# Editing a minibinder against a deazaflavin-dependent oxidoreductase

The target was a nitroreductase family deazaflavin-dependent oxidoreductase from Actinomycetes.

Target sequence: MSNEDHRKQELQTIARYEATNGAHAGDGWLEGLPLVILTTVGRKSGEPRKVVLVRCVHDGVYAVVGSGPDPIGGTPKHSQWYLNIVNDPNVTLRDQDTIYDAVARTASPEEKAEWWPRVCAVWPDYESYQANTTKNIPVVLIEPKLPGRPAEPANEPATP

Starting binder sequence: QNFSEKEMVRIFKRAMRAFIKKGLGKDDVERHTDEWLRENGLDGNPELREYFIENLYEILYIFR

Co-folded model of the target and the binder:
């Protein structure tokens, strides 16, 4: 599968997420995963860039994990969305039908120690990703600036 | 042997965790899929193989 084919799959997942307000972002092995759409400011283009991520939420603070884009067993590097938030921490986070304007920041080592068990309860394979890289995988905390606002109504039914 | 979608999901999730634990790269997905399926007595099913390959590529790139 080429990088172009993978990008097509990612765009399809985003489209399903937006059409259903997150109720039906994927099927098969994706079913039931708590997904968000994070919109960052592209550090080179200045344009909005969307990514779908597994999220963890605790006491109104969201966490996402910058485990990629390392090829499994490859040379460590950071995800483009992570580099974007390091450059400009202002993000939009969409959790199902709710949109937040938020600030993203990298968890301190102490904060990561607290959050790591929580993110792994949602996606246990983060432990394996960390074991297979020399990169210190960042946990990114996303703090809403204001109460969330509703997304537009879904175009497709979430369930019959 | 024909597998339902739910059976393929369950089989895939078992393999997925093994591949992630091993730290396999994208260039090895097909070879290691074939090895894993053979080792588990699940080789010879093209639909299951295609399901593995497509979804392993998705995991390698999405959510990261």
């Amino acid at each position: 599968m080429s990088n172009e084919d993978h990008r097509k799959q990612e765009l399809q997942t985003i489209a399903r997420y937006e059409a259903t307000n997150g109720a039906h972002a994927g099927d098969g092995w994706l079913e039931g995963l708590p997904l968000v759409i994070l919109t960052t400011v592209g550090r080179k283009s200045g344009e909005p860039r969307k990514v779908v991520l597994v999220r963890c939420v605790h006491d109104g603070v969201y966490a996402v994990v910058g485990s990629g884009p390392d090829p499994i067993g490859g040379t460590p590097k950071h995800s483009q969305w992570y580099l974007n938030i390091v450059n400009d921490p202002n993000v939009t986070l969409r959790d199902q039908d709710t949109i937040y304007d938020a600030v993203a920041r990298t968890a301190s080592p102490e904060e990561k120690a607290e959050w790591w068990p929580r993110v792994c309860a949602v996606w246990p394979d983060y432990e394996s990703y960390q074991a297979n890289t020399t990169k210190n995988i960042p946990v990114v905390l996303i703090e809403p600036k204001l109460p969330g606002r509703p997304a537009e109504p879904a175009n497709e039914p979430a369930t019959p | 042997q024909n597998f339902s979608e739910k059976e393929m999901v369950r089989i895939f999730k078992r393999a997925m965790r093994a591949f992630i634990k091993k730290g396999l790269g994208k260039d090895d997905v097909e070879r290691h899929t074939d090895e894993w399926l053979r080792e588990n007595g699940l080789d010879g099913n093209p639909e299951l193989r295609e399901y593995f390959i497509e979804n392993l590529y998705e995991i390698l790139y999405i959510f990261r």

Every structure and outcome described here came from a model's prediction, and none from an experiment.

## Design 1: Lys13 to Ser, Arg64 to Ile

In the starting binder, the first incumbent, Lys13 lay against target Trp29. The terminal Arg64 touched target Ser67, Gly68 and Tyr129 and hydrogen bonded to Ser67, Gly68, Asp70, Ser79 and Trp81.

Judged against the incumbent, the pair conferred diminished predicted binding and was dropped. The binder could not be placed reliably. Losing arginine's polar side chain may have mattered, but neither edit was tested alone.

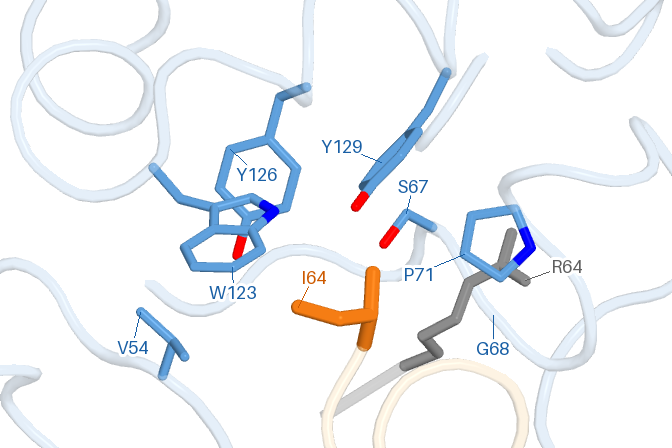
Arg64 to Ile, with the old side chain gray, the new one orange, and target residues including Ser67, Gly68 and Tyr129 blue. Each close-up shows one of several predicted models, with close polar atoms joined by dashes; a bond that most other predictions lack is treated as absent in the text.

## Design 2: Ala18 to Glu, Glu54 to Lys, Tyr61 to Ile

Binder Ala18 had no lasting target contact, Glu54 grazed target Met1 and Gln9, and Tyr61 rested on target His6.

The edits seemed to enhance predicted affinity greatly, and this design became the incumbent. Glu18 stayed off the interface, the Lys54 backbone hydrogen bonded to target Gln9, and Ile61 packed against target Gln9 and Glu10. A smaller residue at 61 may have let the third helix settle better, though credit belonged to the three edits jointly.

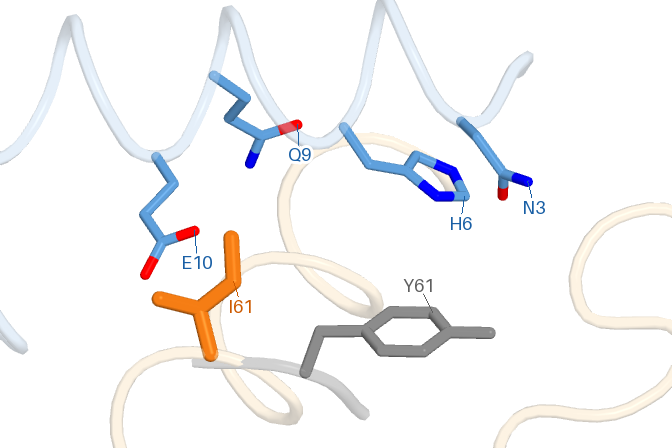
Tyr61 to Ile beside target His6, Gln9 and Glu10.

## Design 3: Ile59 to His

Binder Ile59, in the third helix, touched target Trp29 and Ile72.

Carrying histidine, the binder was predicted to be stronger than the incumbent, and the edit was kept. His59 preserved both contacts and added a hydrogen bond to target Tyr129. Its compact ring probably suited a site offering both a nonpolar surface and a polar partner.

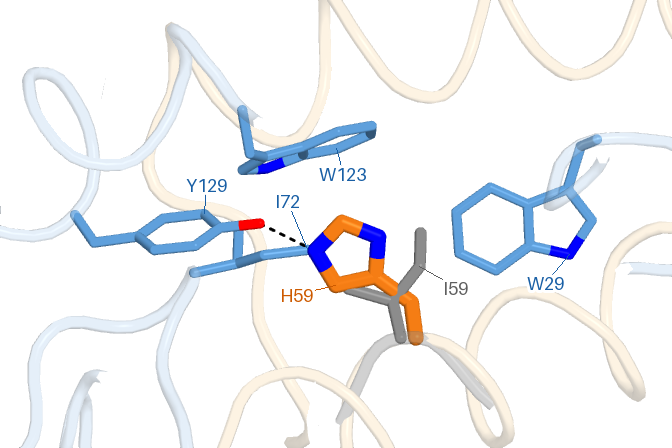
Ile59 to His among target Trp29, Ile72, Trp123 and Tyr129.

## Design 4: Lys26 to Ala, His32 to Phe

In the binder's second helix, Lys26 touched target Asp70 and made a backbone hydrogen bond to it. His32 had no regular target partner.

The pair conferred improved computed binding and was carried forward. Ala26 only brushed target Pro71, and Phe32 remained outside the interface. Elsewhere, binder Lys21 gained a backbone hydrogen bond to target Asn132, and binder His59 settled against target Tyr129. The benefit may therefore have been indirect, and could not be assigned to either edit.

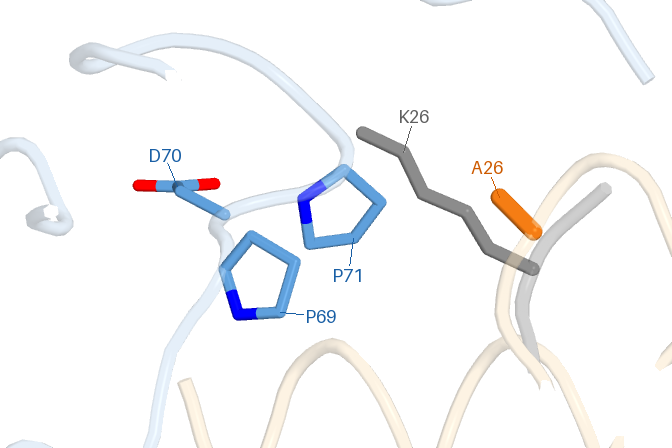
Lys26 to Ala near target Pro69, Asp70 and Pro71.

## Design 5: Gly23 to Leu

Gly23, in the loop after the binder's first helix, scarcely reached target Asn132.

Leucine appeared to diminish modelled affinity sharply and was rejected. It pressed against Asn132, while the backbones of binder Ile20 and Lys21 lost their hydrogen bonds to that residue. Glycine takes little room and permits unusual backbone angles, so a larger residue probably crowded or reshaped this turn.

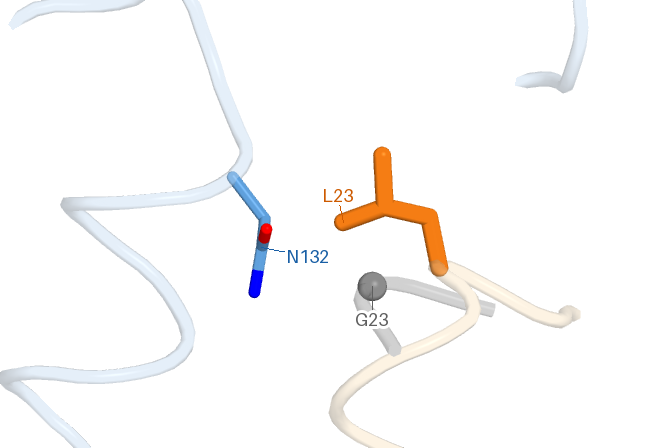
Gly23 to Leu next to target Asn132.

## Design 6: Met16 to Lys, Tyr57 to Phe

Binder Met16 lay on target Trp29, and binder Tyr57 on target His6.

With these edits the binder was expected to be weaker, so the incumbent stood. Both new residues kept those partners, although the binder's Arg64 backbone lost its hydrogen bond to target Ser79. Partly burying a charge at 16 was a plausible cost, but the missing hydroxyl at 57 could not be excluded.

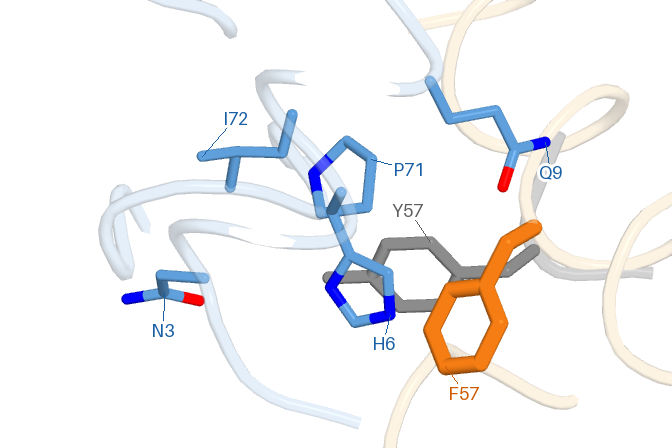
Tyr57 to Phe with target His6, Gln9, Pro71 and Ile72.

## Design 7: Ala15 to Leu, Lys54 to Phe

Binder Ala15 made no persistent target contact, while Lys54 touched target Gln9 and hydrogen bonded to it through the backbone.

Against the incumbent, the pair conferred no clear change in predicted binding and was not kept. Leu15 found no partner, and Phe54 retained both interactions with Gln9, as was reasonable for a contact resting partly on the backbone.

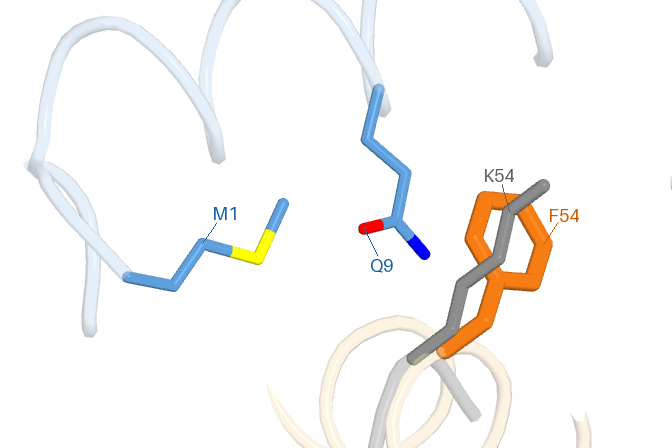
Lys54 to Phe beside target Met1 and Gln9.

## Design 8: Ile20 to Leu, Ile62 to Trp, Phe63 to Lys

Binder Ile20 touched target Asp125 and Tyr129, with its backbone bonded to Asn132. Binder Ile62 met target Val52, and Phe63 sat among target Trp29, Val54, Trp123, Tyr126 and Tyr129.

The edits seemed to diminish predicted affinity severely and were discarded. No dependable bound arrangement emerged. Lysine was probably a poor occupant of the aromatic pocket, though added bulk at 62 or altered branching at 20 could also have contributed.

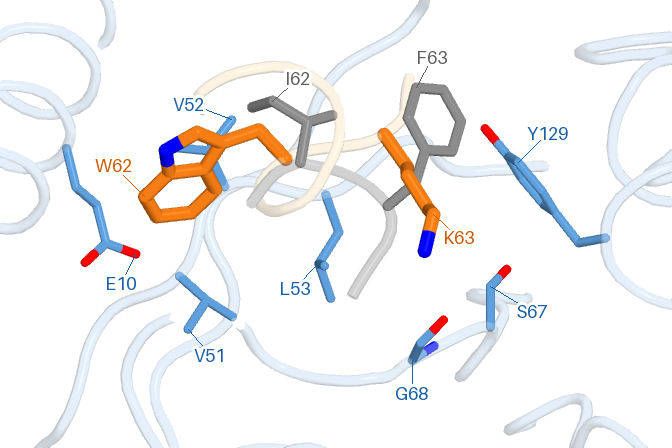
Phe63 to Lys and Ile62 to Trp, laid onto the incumbent's pose, with target Val51, Val52, Leu53 and Tyr129.

## Design 9: Val9 to Ser

Val9, in the binder's first helix, rested on target Gly28 and Trp29.

Carrying serine, the binder was predicted to be little different from the incumbent, which remained. Ser9 still touched Gly28 and hydrogen bonded to the Trp29 backbone. The polar contact may have offset the lost nonpolar packing.

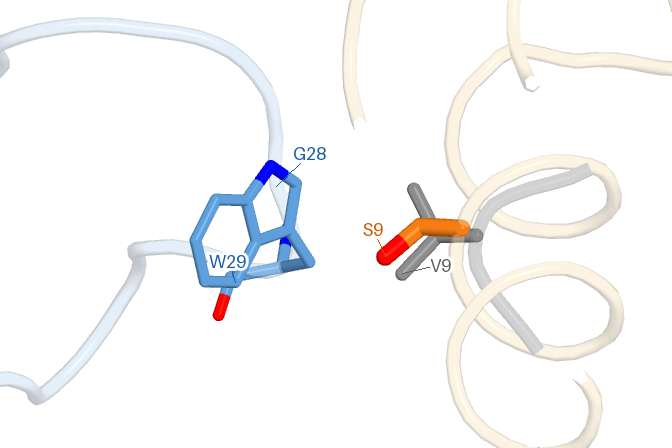
Val9 to Ser against target Gly28 and Trp29.

## Design 10: Glu58 to Pro, Phe63 to Met

Binder Glu58 hydrogen bonded to target Thr13, touched Trp29 and lay near the similarly charged Asp27. Binder Phe63 filled the target's aromatic pocket.

Together the edits conferred greatly diminished computed binding and were dropped. The binder's position became too uncertain for contacts to be read. Proline was a natural suspect, because it lacks the amide hydrogen needed within a helix, but this design alone could not separate the edits.

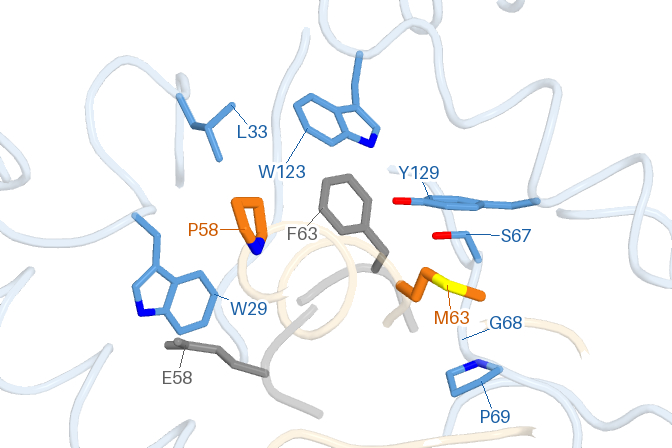
Phe63 to Met and Glu58 to Pro with target Trp29, Trp123 and Tyr129.

## Design 11: Phe63 to Met

Here the only residue replaced was binder Phe63, which touched target Trp29, Val54, Trp123, Tyr126 and Tyr129.

Methionine seemed to leave predicted affinity intact, and the incumbent stayed. Met63 kept all those partners except Tyr126 and added a backbone hydrogen bond to target Ser67. A flexible hydrophobic chain could apparently replace the ring, which pointed to proline as the main problem in design 10.

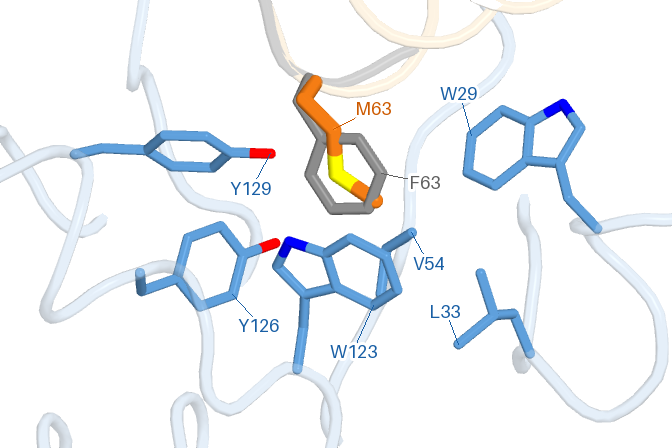
Phe63 to Met among target Trp29, Val54, Trp123, Tyr126 and Tyr129.

## Design 12: His59 to Tyr

Binder His59 packed against target Trp29 and Tyr129 and hydrogen bonded to the latter.

With tyrosine, the binder was modelled as far weaker, and histidine was retained. Tyr59 made the same local contacts, but binder Ile20 and Lys21 lost their bonds to target Asn132, and binder Ile61 left target Ile72. The larger ring may have levered the binder away from neighbouring sites.

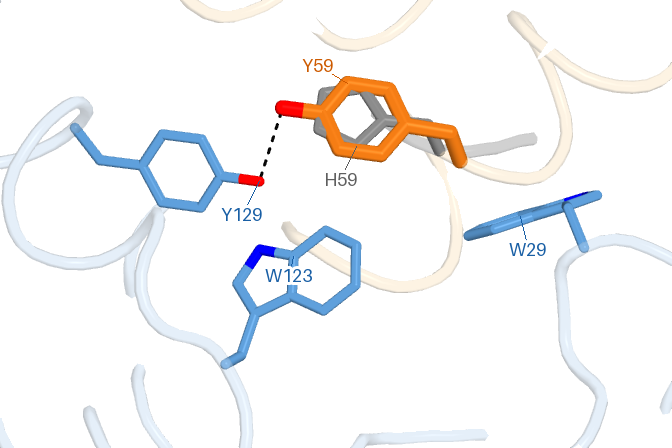
His59 to Tyr beside target Trp29, Trp123 and Tyr129.

## Design 13: Arg17 to Lys

Arg17, in the binder's first helix, lay against target Asp125 and formed a salt bridge with it.

Judged against the incumbent, lysine conferred essentially no change in predicted binding and was not adopted. It lost the packing but kept the salt bridge, suggesting that positive charge mattered more here than arginine's shape.

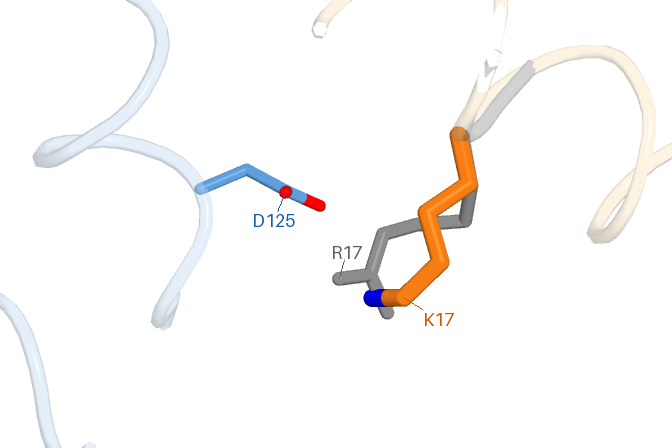
Arg17 to Lys opposite target Asp125.

## Design 14: Lys54 to Asn

Binder Lys54 met target Gln9 through packing and a backbone hydrogen bond.

Asparagine appeared to leave computed affinity about the same, so lysine stayed. Asn54 kept only the hydrogen bond, implying that the packing at this position contributed little.

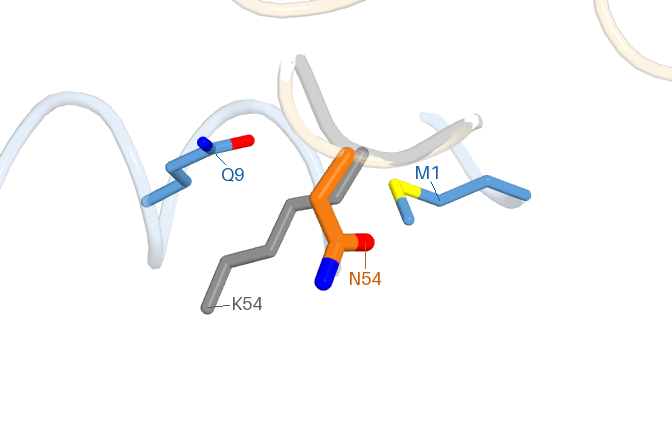
Lys54 to Asn near target Met1 and Gln9.

## Design 15: Tyr51 to Arg

Tyr51, in the binder's third helix, had only marginal contact with target Asp27 and Trp29.

Carrying arginine, the binder was expected to be much like the incumbent and did not replace it. Arg51 formed a salt bridge with Asp27, while binder Asn55 lost its hydrogen bond to target Trp29 and some packing elsewhere disappeared. Gains and losses may have cancelled, and exposed salt bridges are often worth little.

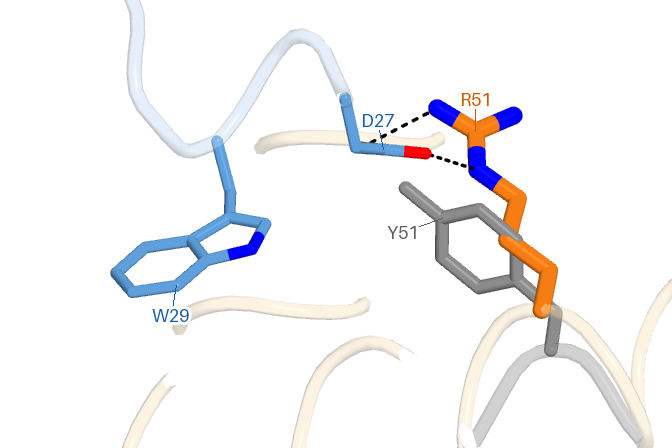
Tyr51 to Arg beside target Asp27 and Trp29.

## Design 16: Phe12 to Thr, Lys13 to Gln, Lys54 to Tyr

Binder Phe12 and Lys13 both lay against target Trp29, and binder Lys54 engaged target Gln9.

The three edits conferred diminished modelled binding and were set aside. Thr12 lost contact with the target, and Gln13 only skimmed Trp29. Tyr54 held on to Gln9 and added a hydrogen bond to target Arg16. Thinner packing around the tryptophan seemed the likeliest cost.

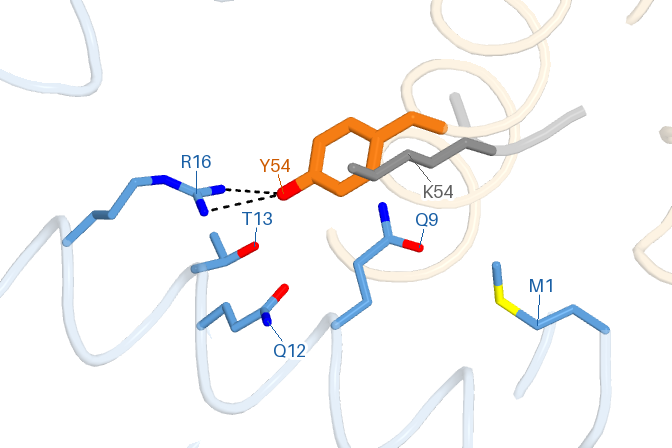
Lys54 to Tyr with target Gln9, Gln12, Thr13 and Arg16.

## Design 17: Lys54 to Tyr

Binder Lys54, the partner of target Gln9, was now changed to tyrosine alone.

The edit seemed to leave predicted affinity unchanged and was not carried forward. Tyr54 again hydrogen bonded to target Gln9 and Arg16, so the extra bond brought no evident gain. The loss in design 16 therefore probably came from position 12, position 13 or both.

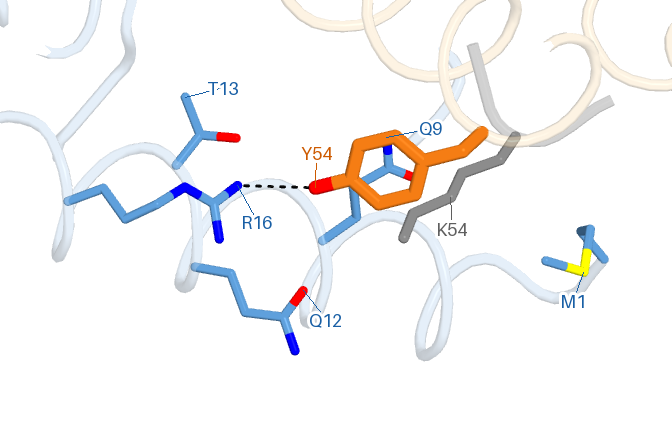
Lys54 to Tyr near target Met1, Gln9 and Arg16.

## Design 18: Ile20 to Ser, Lys54 to Asn, Phe63 to Tyr

Binder Ile20 contacted target Asp125, Tyr129 and Asn132. Binder Lys54 met target Gln9, and Phe63 occupied the target's aromatic pocket.

Carrying these edits, the binder was predicted to be much weaker and was rejected. Ser20 hydrogen bonded to Asp125 but lost the other contacts, and Asn54 merely grazed target Met1. Tyr63 moved to target Thr13, Leu30 and Val52, keeping only Trp29 of its former partners. Since Asn54 alone had been tolerated, the likely causes were lost packing at 20, a hydroxyl unsuited to the pocket, or both.

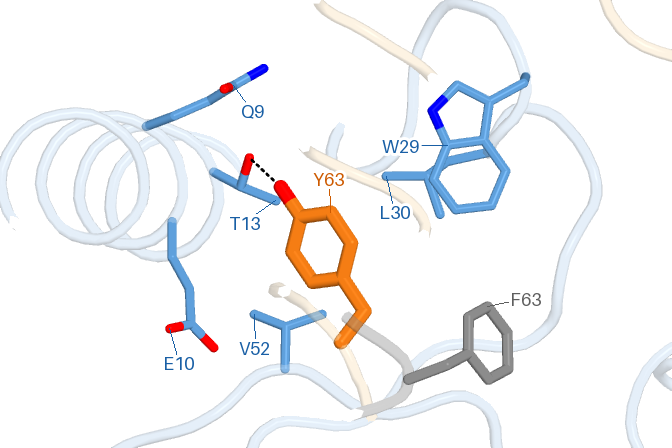
Phe63 to Tyr, with the old binder laid onto the new pose, near target Thr13, Trp29, Leu30 and Val52.

## Design 19: Gly23 to Gln, Asn55 to His

Binder Gly23 lightly touched target Asn132, while binder Asn55 lay against target Trp29 and hydrogen bonded to it.

The pair conferred diminished predicted binding, and the incumbent stood. His55 kept the packing without the hydrogen bond. Gln23 bonded to Asn132, but the backbone bonds from binder Ile20 and Lys21 vanished, as they had with Leu23. This again suggested that the turn preferred glycine, although His55 may have shared the blame.

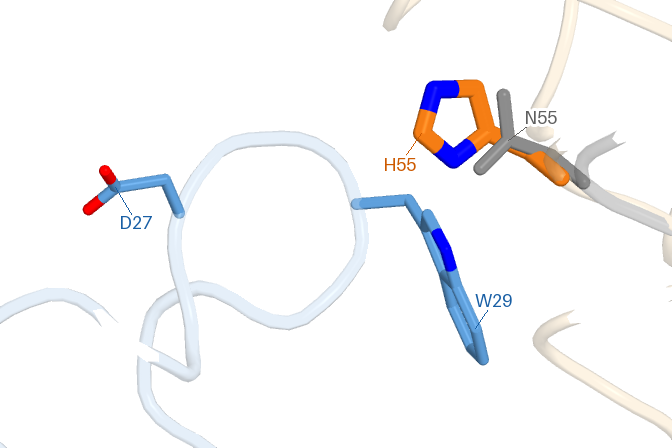
Asn55 to His beside target Asp27 and Trp29.

## The final design and what the predictions favored

The best design overall was design 4, predicted to bind far better than the start. It carried Ala18 to Glu, Lys26 to Ala, His32 to Phe, Glu54 to Lys, Ile59 to His and Tyr61 to Ile.

Final binder sequence: QNFSEKEMVRIFKRAMREFIKKGLGADDVERFTDEWLRENGLDGNPELREYFIKNLYEHLIIFR

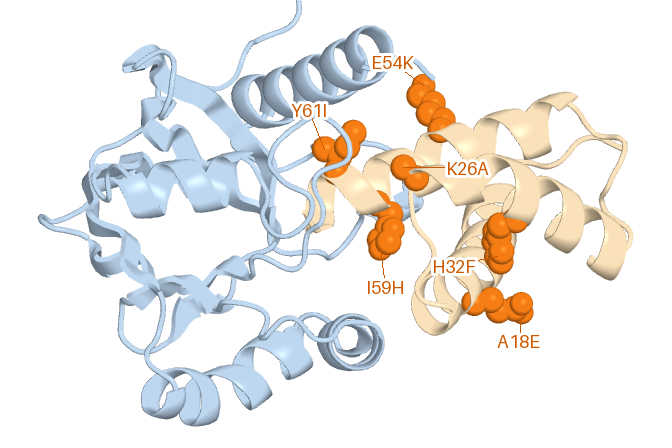
The final complex, with the target pale blue, the binder pale orange and side chains that differ from the start as orange spheres.

The predictions favored a binder that surrounded target Trp29, using positions 9, 12, 13 and 16 of its first helix and 55, 58, 59 and 63 of its third. Position 63 suited a hydrophobic side chain, Phe or Met, in the target's aromatic pocket. Position 59 did best with histidine, a small ring able to hydrogen bond to target Tyr129.

Around this core, the favored binder had a positive charge at 17 facing target Asp125, nonpolar Ile20 against target Tyr129, and glycine at 23, which seemed to preserve the backbone bonds to target Asn132. Binder Ile61, introduced as part of the largest gain, lay on target Glu10 and Ile72, while binder Arg64 formed salt bridges with target Glu10 and Asp70. Position 54 accepted varied side chains, and new polar contacts at 9, 51 or 54 brought no predicted gain.

The predictions disfavored leucine at 23, tyrosine at 59 and, by inference, proline at 58. Less certainly, because those edits came in groups, they also argued against lysine at 16 or 63, tyrosine at 63, small polar residues at 12, 13 or 20, and a nonpolar replacement for Arg64.